# Side-chain swaps in a nanobody against a Mut7-C RNase domain protein

The target is a bacterial Mut7-C RNase domain-containing protein. Its site spans several helices, a short strand and nearby loops, mixing charged and hydrophobic surface.

Target sequence: MSKADVHKKKGFIADAMLGRLARWMRFLGYDVLYCRDIDDRELVRTARAEDRILLTRDRELTKRFSVSHLLIRSEDVREQLKEVLSAFPGDRSERRCMQCNTPIRDIRKREVEGLVPEYVYLHNSRFQQCPRCGRIYWEGSHTENISRLLRELGGDLEMD

Starting nanobody (VHH): QVQLQESGGGLVQPGGSLRLSCAASGLFNDTLAMGWFRQAPGKEREFVAMILFLDDGTDYADSVKGRFTISRDNGKNTVYLQMDSLKPEDTAVYYCAASTEFYSTFYYPEFYDSWGQGTQVTVSS

Predicted structure:
Amino acid sequence: MSKADVHKKKGFIADAMLGRLARWMRFLGYDVLYCRDIDDRELVRTARAEDRILLTRDRELTKRFSVSHLLIRSEDVREQLKEVLSAFPGDRSERRCMQCNTPIRDIRKREVEGLVPEYVYLHNSRFQQCPRCGRIYWEGSHTENISRLLRELGGDLEMD
Amino acid sequence: QVQLQESGGGLVQPGGSLRLSCAASGLFNDTLAMGWFRQAPGKEREFVAMILFLDDGTDYADSVKGRFTISRDNGKNTVYLQMDSLKPEDTAVYYCAASTEFYSTFYYPEFYDSWGQGTQVTVSS
Repeated sequence: MSKADVHKKKGFIADAMLGRLARWMRFLGYDVLYCRDIDDRELVRTARAEDRILLTRDRELTKRFSVSHLLIRSEDVREQLKEVLSAFPGDRSERRCMQCNTPIRDIRKREVEGLVPEYVYLHNSRFQQCPRCGRIYWEGSHTENISRLLRELGGDLEMD
Repeated sequence: QVQLQESGGGLVQPGGSLRLSCAASGLFNDTLAMGWFRQAPGKEREFVAMILFLDDGTDYADSVKGRFTISRDNGKNTVYLQMDSLKPEDTAVYYCAASTEFYSTFYYPEFYDSWGQGTQVTVSS
């Protein structure tokens, strides 16, 4: 009996120049490591050791080291996200903390009282929290606009 | 940390225009949003405008809508505030700010983790 139908989601590691991409990928539900102070050898070593796809714009790095990678062509983070969504559309799960890469969880509004500014608390009804660092997330016009944009980018890649 | 340097302030007559610039250096690759705040003597620092780098989404204080425009250069670490139809009430020190975190709103100073030193704008008749 084959167990091959359990589809493993790819993990990623981003080079120092792709910090914005890494954070938005986490927002989308991708598992992405990022450290801005990491050098090329440590970047590649970590990618290999953890079986992660290396995200980089550095073509020479990919020539010097044999590593699973995606070469990011655009300088624009929106286009970079489209490149990732095109190459790895099925490797997302729940939204992750943009700072620490941990899946975020729903939290009841009463449990948020005192943990965010009062104006945030009074004007929002739904909250999520990173269980590792405690960062609180809530919805607003920017999150709605970004969610719409991301659906459009993902929808452009889906078969009808 | 990203380092921010404002420029373009000065003395202008009512109805005039100025263009402020904010150059970012250092750890800019982590920056998700930039904005402008202002502070008049004896008052709290107040929100003016912001731009989110993912979608170029903007927001403005009601007092400046239609008169001020925030923009950024593609590929450069510079954000601008075009200020038209200036009024004496716009006299303040203008601060550039940046955030390495995403919030659903960027209207409040505590959501920004880097600040410039400010540039004076004076609108006098």

All structures and binding effects here are computed, not measured. Numbering is sequential along each chain and follows no antibody scheme. Swaps are always in the binder, and each mutant is made from and compared with the current lead, initially the starting nanobody.

## 1. D55->L

Here is what D55->L does to this binder: it sharply lowers predicted affinity. In CDR2, D55 only grazes target R78, N145, I146 and L149. The mutant cannot be placed reliably, so contacts do not explain the drop, though a charge near R78 may matter.

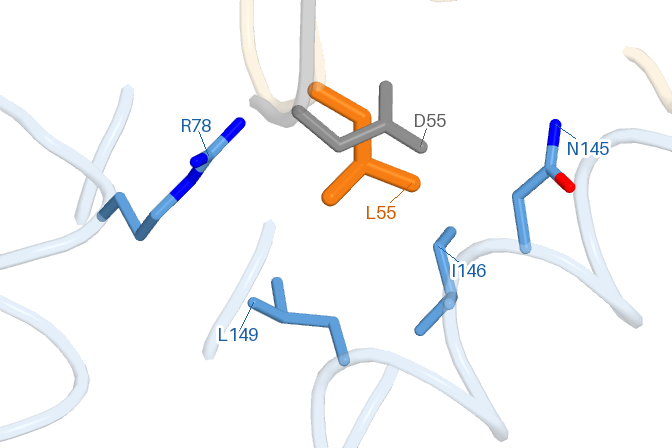
D55->L beside target R78, N145, I146 and L149, with the old side chain gray, the new one orange and target residues blue. Each close-up shows one of several predicted models, with close polar atoms joined by dashes; the discussion ignores those that don't recur across predictions.

## 2. F102->Y/Y108->V

With F102->Y/Y108->V built in, the target is predicted to find the binder a tighter partner. In CDR3, Y102 retains the ring's contacts with target W24, F27, M98 and I146, but loses H142 and a backbone hydrogen bond to R135. Position 108 moves from target Y119 to P117, while binder N29 gains a hydrogen bond to the target's A16 backbone. Neither swap can be credited alone, and both enter the current lead.

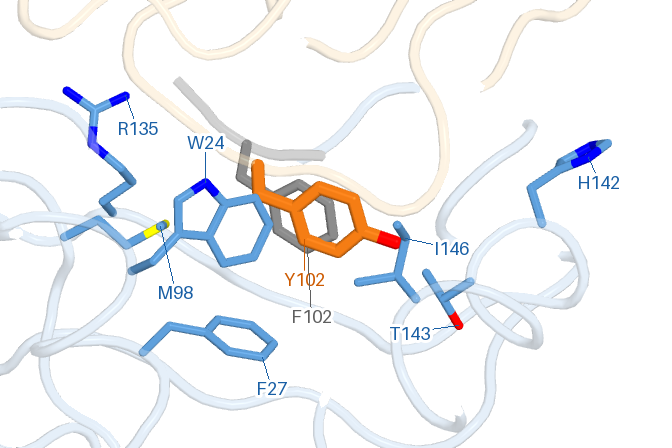
F102->Y among target W24, F27, M98 and I146.

## 3. F28->Y/S104->G

The predicted verdict on F28->Y/S104->G is an impaired binder. In CDR1, F28 lies against target R20 and hydrogen-bonds to it through the backbone, whereas Y28 merely brushes R36. In CDR3, glycine gives up serine's hydrogen bond to target W138. Either loss could be responsible.

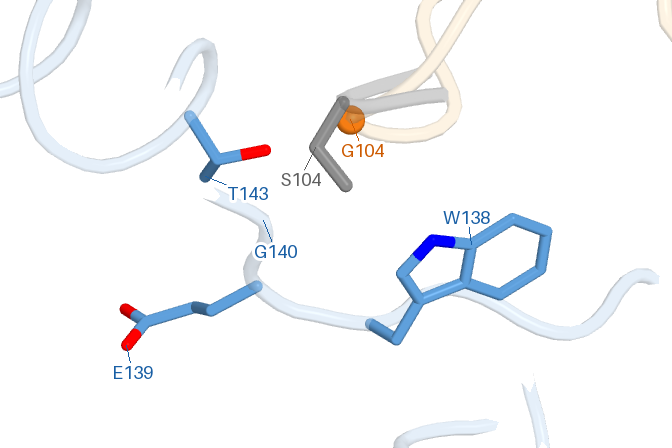
S104->G near target W138, E139, G140 and T143.

## 4. D59->R/T100->N

D59->R/T100->N versus the current lead: about equivalent in predicted binding. CDR2 position 59 hardly reaches target H142 with either charge, suggesting a peripheral role. In CDR3, N100 preserves threonine's packing and backbone bond with target R23 but drops its hydrogen bond to Q99. The lead stands.

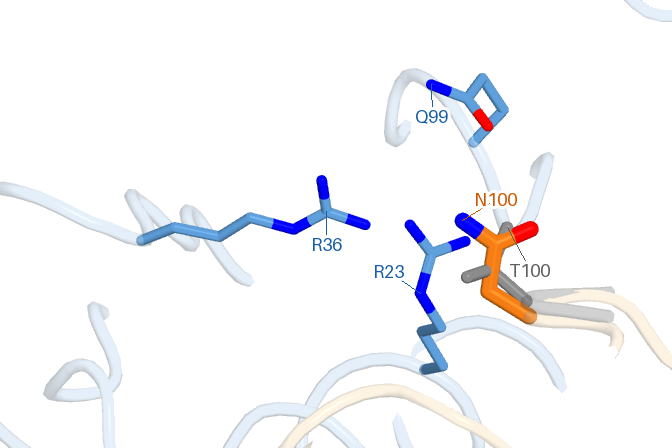
T100->N with target R23, R36 and Q99.

## 5. F111->Y

Consider F111->Y, which worsens predicted binding. Both rings at this CDR3 position rest against target P117, V120 and W138, so local contacts offer no explanation. Farther away, binder N29 loses its bond to target A16 and binder D30 leaves target G19, hinting at a shifted fit.

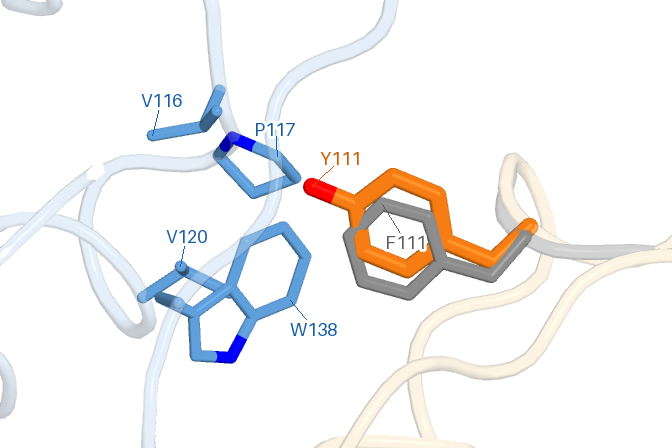
F111->Y beside target P117, V120 and W138.

## 6. S104->I

S104->I lowers predicted affinity sharply. Isoleucine trades serine's hydrogen bond to target W138 for packing against W138, E139, G140 and H142. Despite the broader contact, a branched hydrocarbon probably fits poorly against this tight, partly polar stretch.

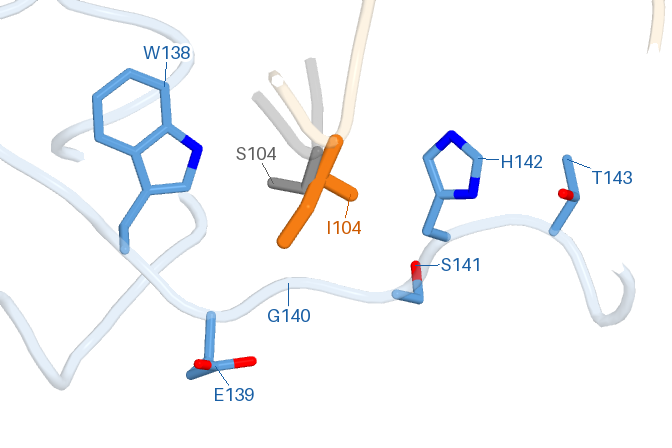
S104->I against target W138, E139, G140 and H142.

## 7. S104->N/F111->Y

If S104->N/F111->Y is introduced, the target is expected to find an essentially unchanged partner. N104 hydrogen-bonds to the target's W138 backbone and touches H142, while Y111 keeps target P117 and W138 but loses V120. Since F111->Y alone is unfavorable on this lead, asparagine may be compensating. Neither swap is kept.

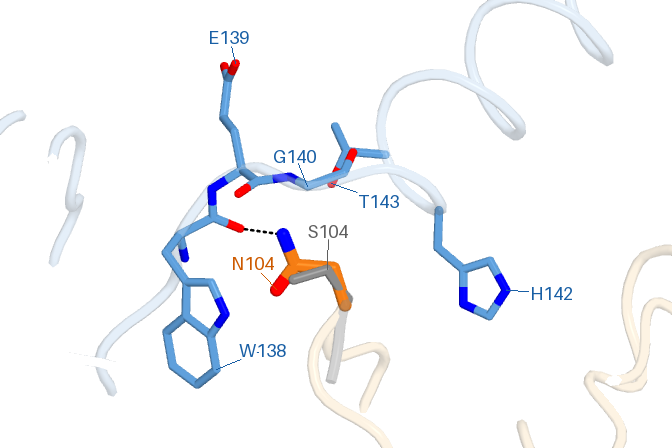
S104->N near target W138, G140 and H142.

## 8. L32->Y

For L32->Y, the computed verdict is weaker binding. In CDR1, leucine nestles among target R20, R23, W24 and M98, whereas tyrosine retains only W24. Binder F28 and N29 also lose hydrogen bonds to target R20 and A16, although N29 gains one to R20. The ring seems too large for this niche.

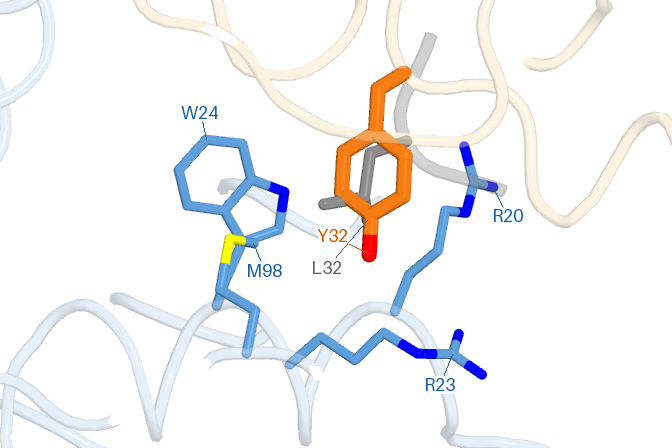
L32->Y among target R20, R23, W24 and M98.

## 9. E101->D

Against the current lead, E101->D is predicted to bind more strongly. Both acids at this CDR3 position form a salt bridge with target R135 and hydrogen bonds to Q99 and Y137, but packing shifts from R135 to Y137. The shorter side chain may hold the same network with less flexibility to lose. D101 joins the lead.

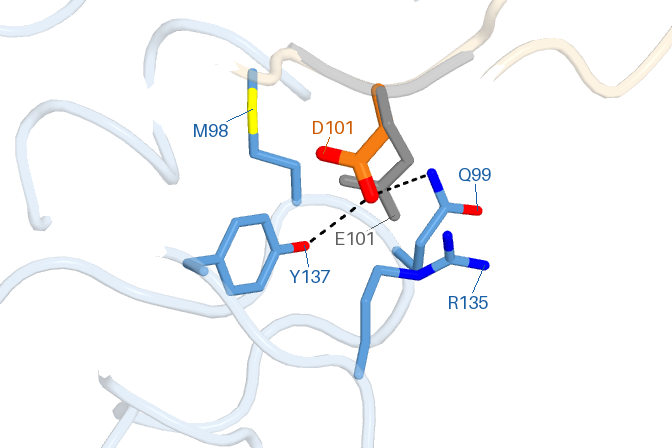
E101->D with target Q99, R135 and Y137.

## 10. S104->N/F111->Y

Consider S104->N/F111->Y on the D101 background, where it leaves predicted binding about the same. N104 now lies against target W138 and G140 without serine's hydrogen bond, and Y111 again loses target V120. That bond appears dispensable here, but the pair is not adopted.

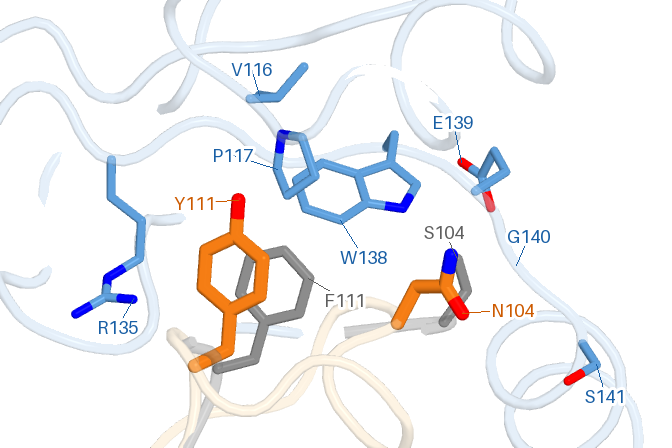
S104->N/F111->Y near target P117, W138 and G140.

## 11. F111->Y

On its own, F111->Y now keeps predicted affinity roughly unchanged. Tyrosine holds target P117 and W138 but not V120, and binder T105 loses its hold on target W138. The earlier penalty evidently depends on context, yet the hydroxyl brings no apparent benefit, and F111 stays.

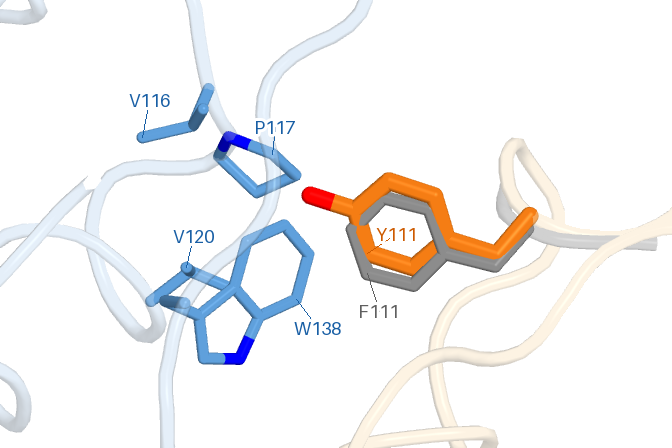
F111->Y alongside target P117, V120 and W138.

## 12. D30->E/T100->V

With D30->E/T100->V installed, the target is predicted to find a looser partner. In CDR1, E30 maintains the salt bridges to target R23 and R36 but no longer touches G19. V100 keeps the backbone bonds to target R23 and Q99, yet lacks the hydroxyl that also bonds to Q99. The longer acid, the missing hydroxyl or both could be at fault.

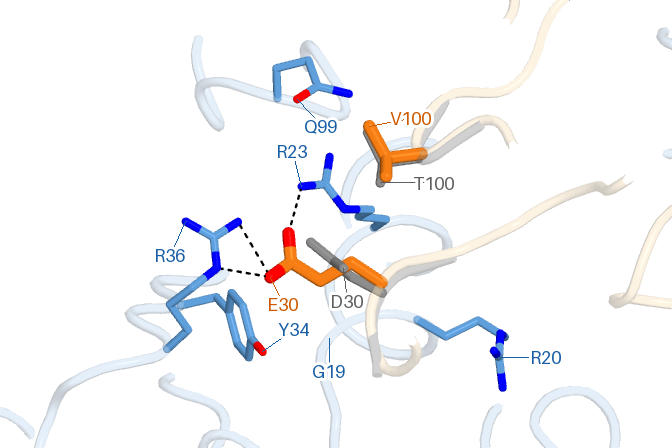
D30->E/T100->V with target G19, R23, R36 and Q99.

## 13. T31->D/L32->T

The prediction for T31->D/L32->T is a severely impaired binder. In the lead's CDR1, the T31 backbone bonds to target R20, and L32 sits among target R20, R23, W24 and M98. No dependable binding geometry emerges for the mutant. Small, polar threonine may underfill leucine's niche, but the swaps cannot be separated.

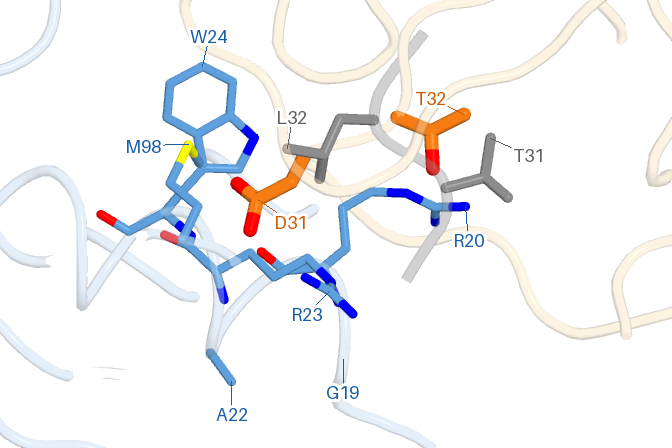
T31->D/L32->T laid onto the earlier design's pose, near target R20, R23, W24 and M98.

## 14. D30->Y/Y103->E

D30->Y/Y103->E versus the current lead: far weaker in predicted binding. The swaps remove the acid that pairs with target R23 and R36, and the CDR3 ring that hydrogen-bonds to target R135 and lies against W138. Either loss is a plausible cause, as the mutant's placement is too uncertain to interpret.

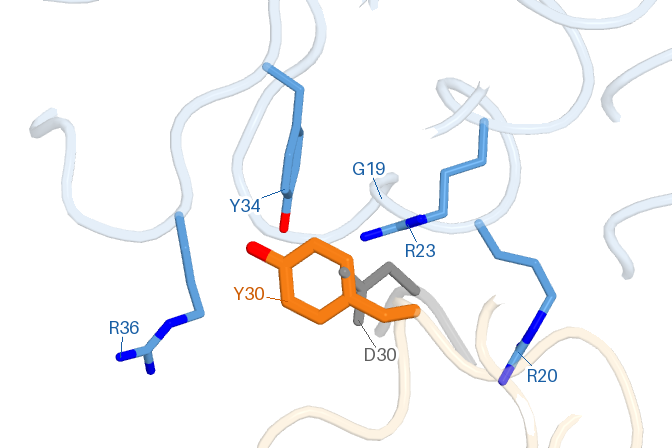
D30->Y near target G19, R23, Y34 and R36.

## 15. T100->N/F111->Y

Consider T100->N/F111->Y, which has little effect on predicted binding. N100 reproduces threonine's contacts with target R23 and Q99, and Y111 matches phenylalanine's with target P117, V120 and W138. Binder S104 and T105 lose hydrogen bonds to target W138 with no evident net cost. The lead is unchanged.

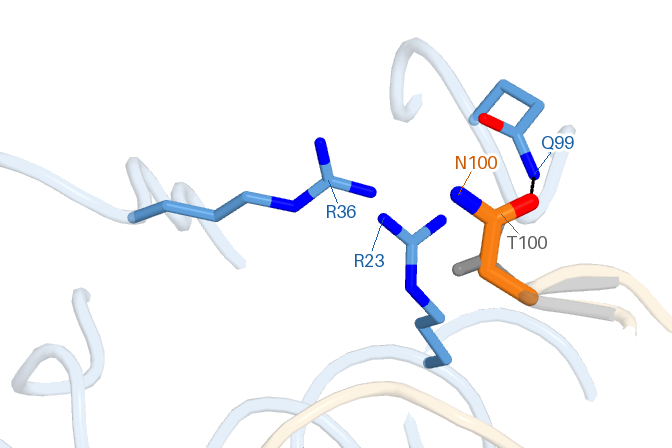
T100->N beside target R23, R36 and Q99.

## 16. S104->G/V108->Y

Here is what S104->G/V108->Y does: it raises predicted affinity. V108 scarcely reaches target P117, whereas the restored tyrosine lies against Y119. G104 surrenders the hydrogen bond to target W138, but binder Y103 gains a backbone-to-backbone bond with that residue, and binder Y102 a backbone bond to target R95. Glycine may let CDR3 settle closer, which would point to F28->Y as the liability in mutant 3, though no swap is isolated. Both swaps enter the lead.

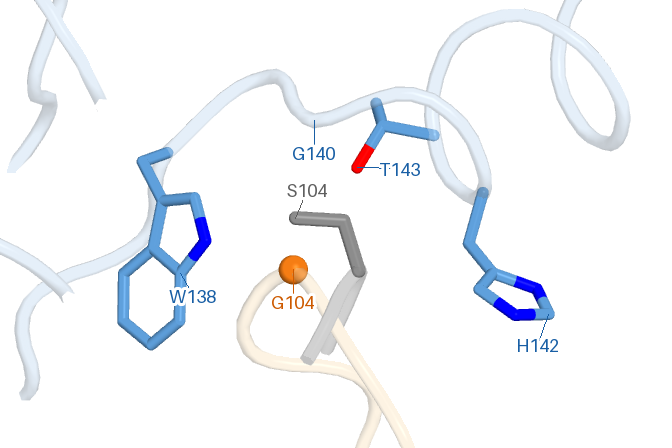
S104->G beside target W138, G140, H142 and T143.

## 17. G104->P

If G104->P is introduced, the target is predicted to find a much looser partner. Proline presses against target W138, which glycine only skims, while binder N29, D30 and L54 lose packing with target A16, G19 and R78, respectively. Its rigid ring and missing backbone NH probably distort CDR3. G104 is retained.

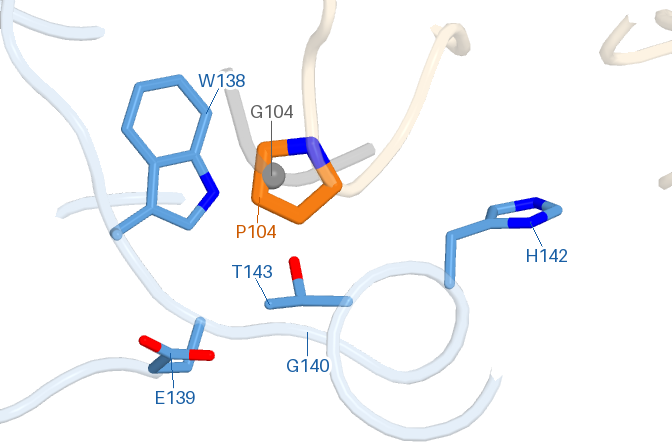
G104->P near target W138, G140 and H142.

## What the target wants from a binder

The best design is mutant 16, which carries E101->D/F102->Y/S104->G relative to the start. It has a confidently modelled interface and is predicted to bind far better than the starting nanobody.

Final sequence: QVQLQESGGGLVQPGGSLRLSCAASGLFNDTLAMGWFRQAPGKEREFVAMILFLDDGTDYADSVKGRFTISRDNGKNTVYLQMDSLKPEDTAVYYCAASTDYYGTFYYPEFYDSWGQGTQVTVSS

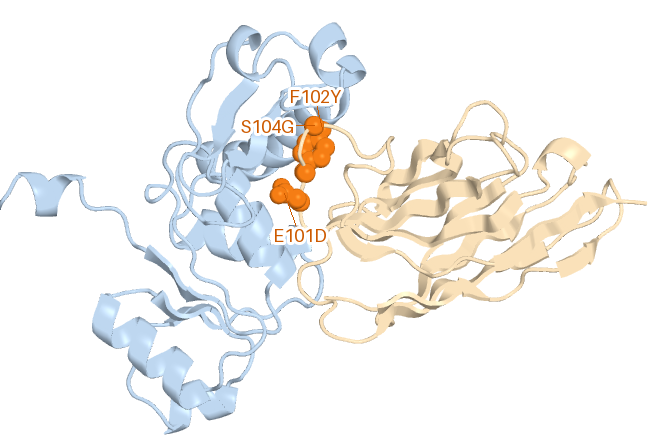
The final complex, with the target pale blue, the binder pale orange and side chains that differ from the start as orange spheres.

The predictions favor short acids facing the target's arginines: binder D30 against R23 and R36, and binder D101 against R135. They also favor keeping D55, despite its modest contacts. Binder L32 suits the niche beside target W24 and M98, and F28, N29 and T31 supply backbone bonds to target R20. In CDR2, L52 and L54 cover the hydrophobic surface around target I146 and L149.

In CDR3, the favored designs are rich in aromatics. Y102 lies against target W24, F27 and I146 and hydrogen-bonds to T143, Y103 and F111 contact target W138, and Y108 meets target Y119. Position 100 appears to suit a small polar residue near target Q99, and position 104 accepts glycine, serine or asparagine.

The predictions argue against isoleucine or proline at 104, tyrosine at 32 and leucine at 55, and find no gain from tyrosine at 111. More tentatively, because the evidence comes from paired swaps, they discourage replacing F28, D30 or Y103, or shrinking L32.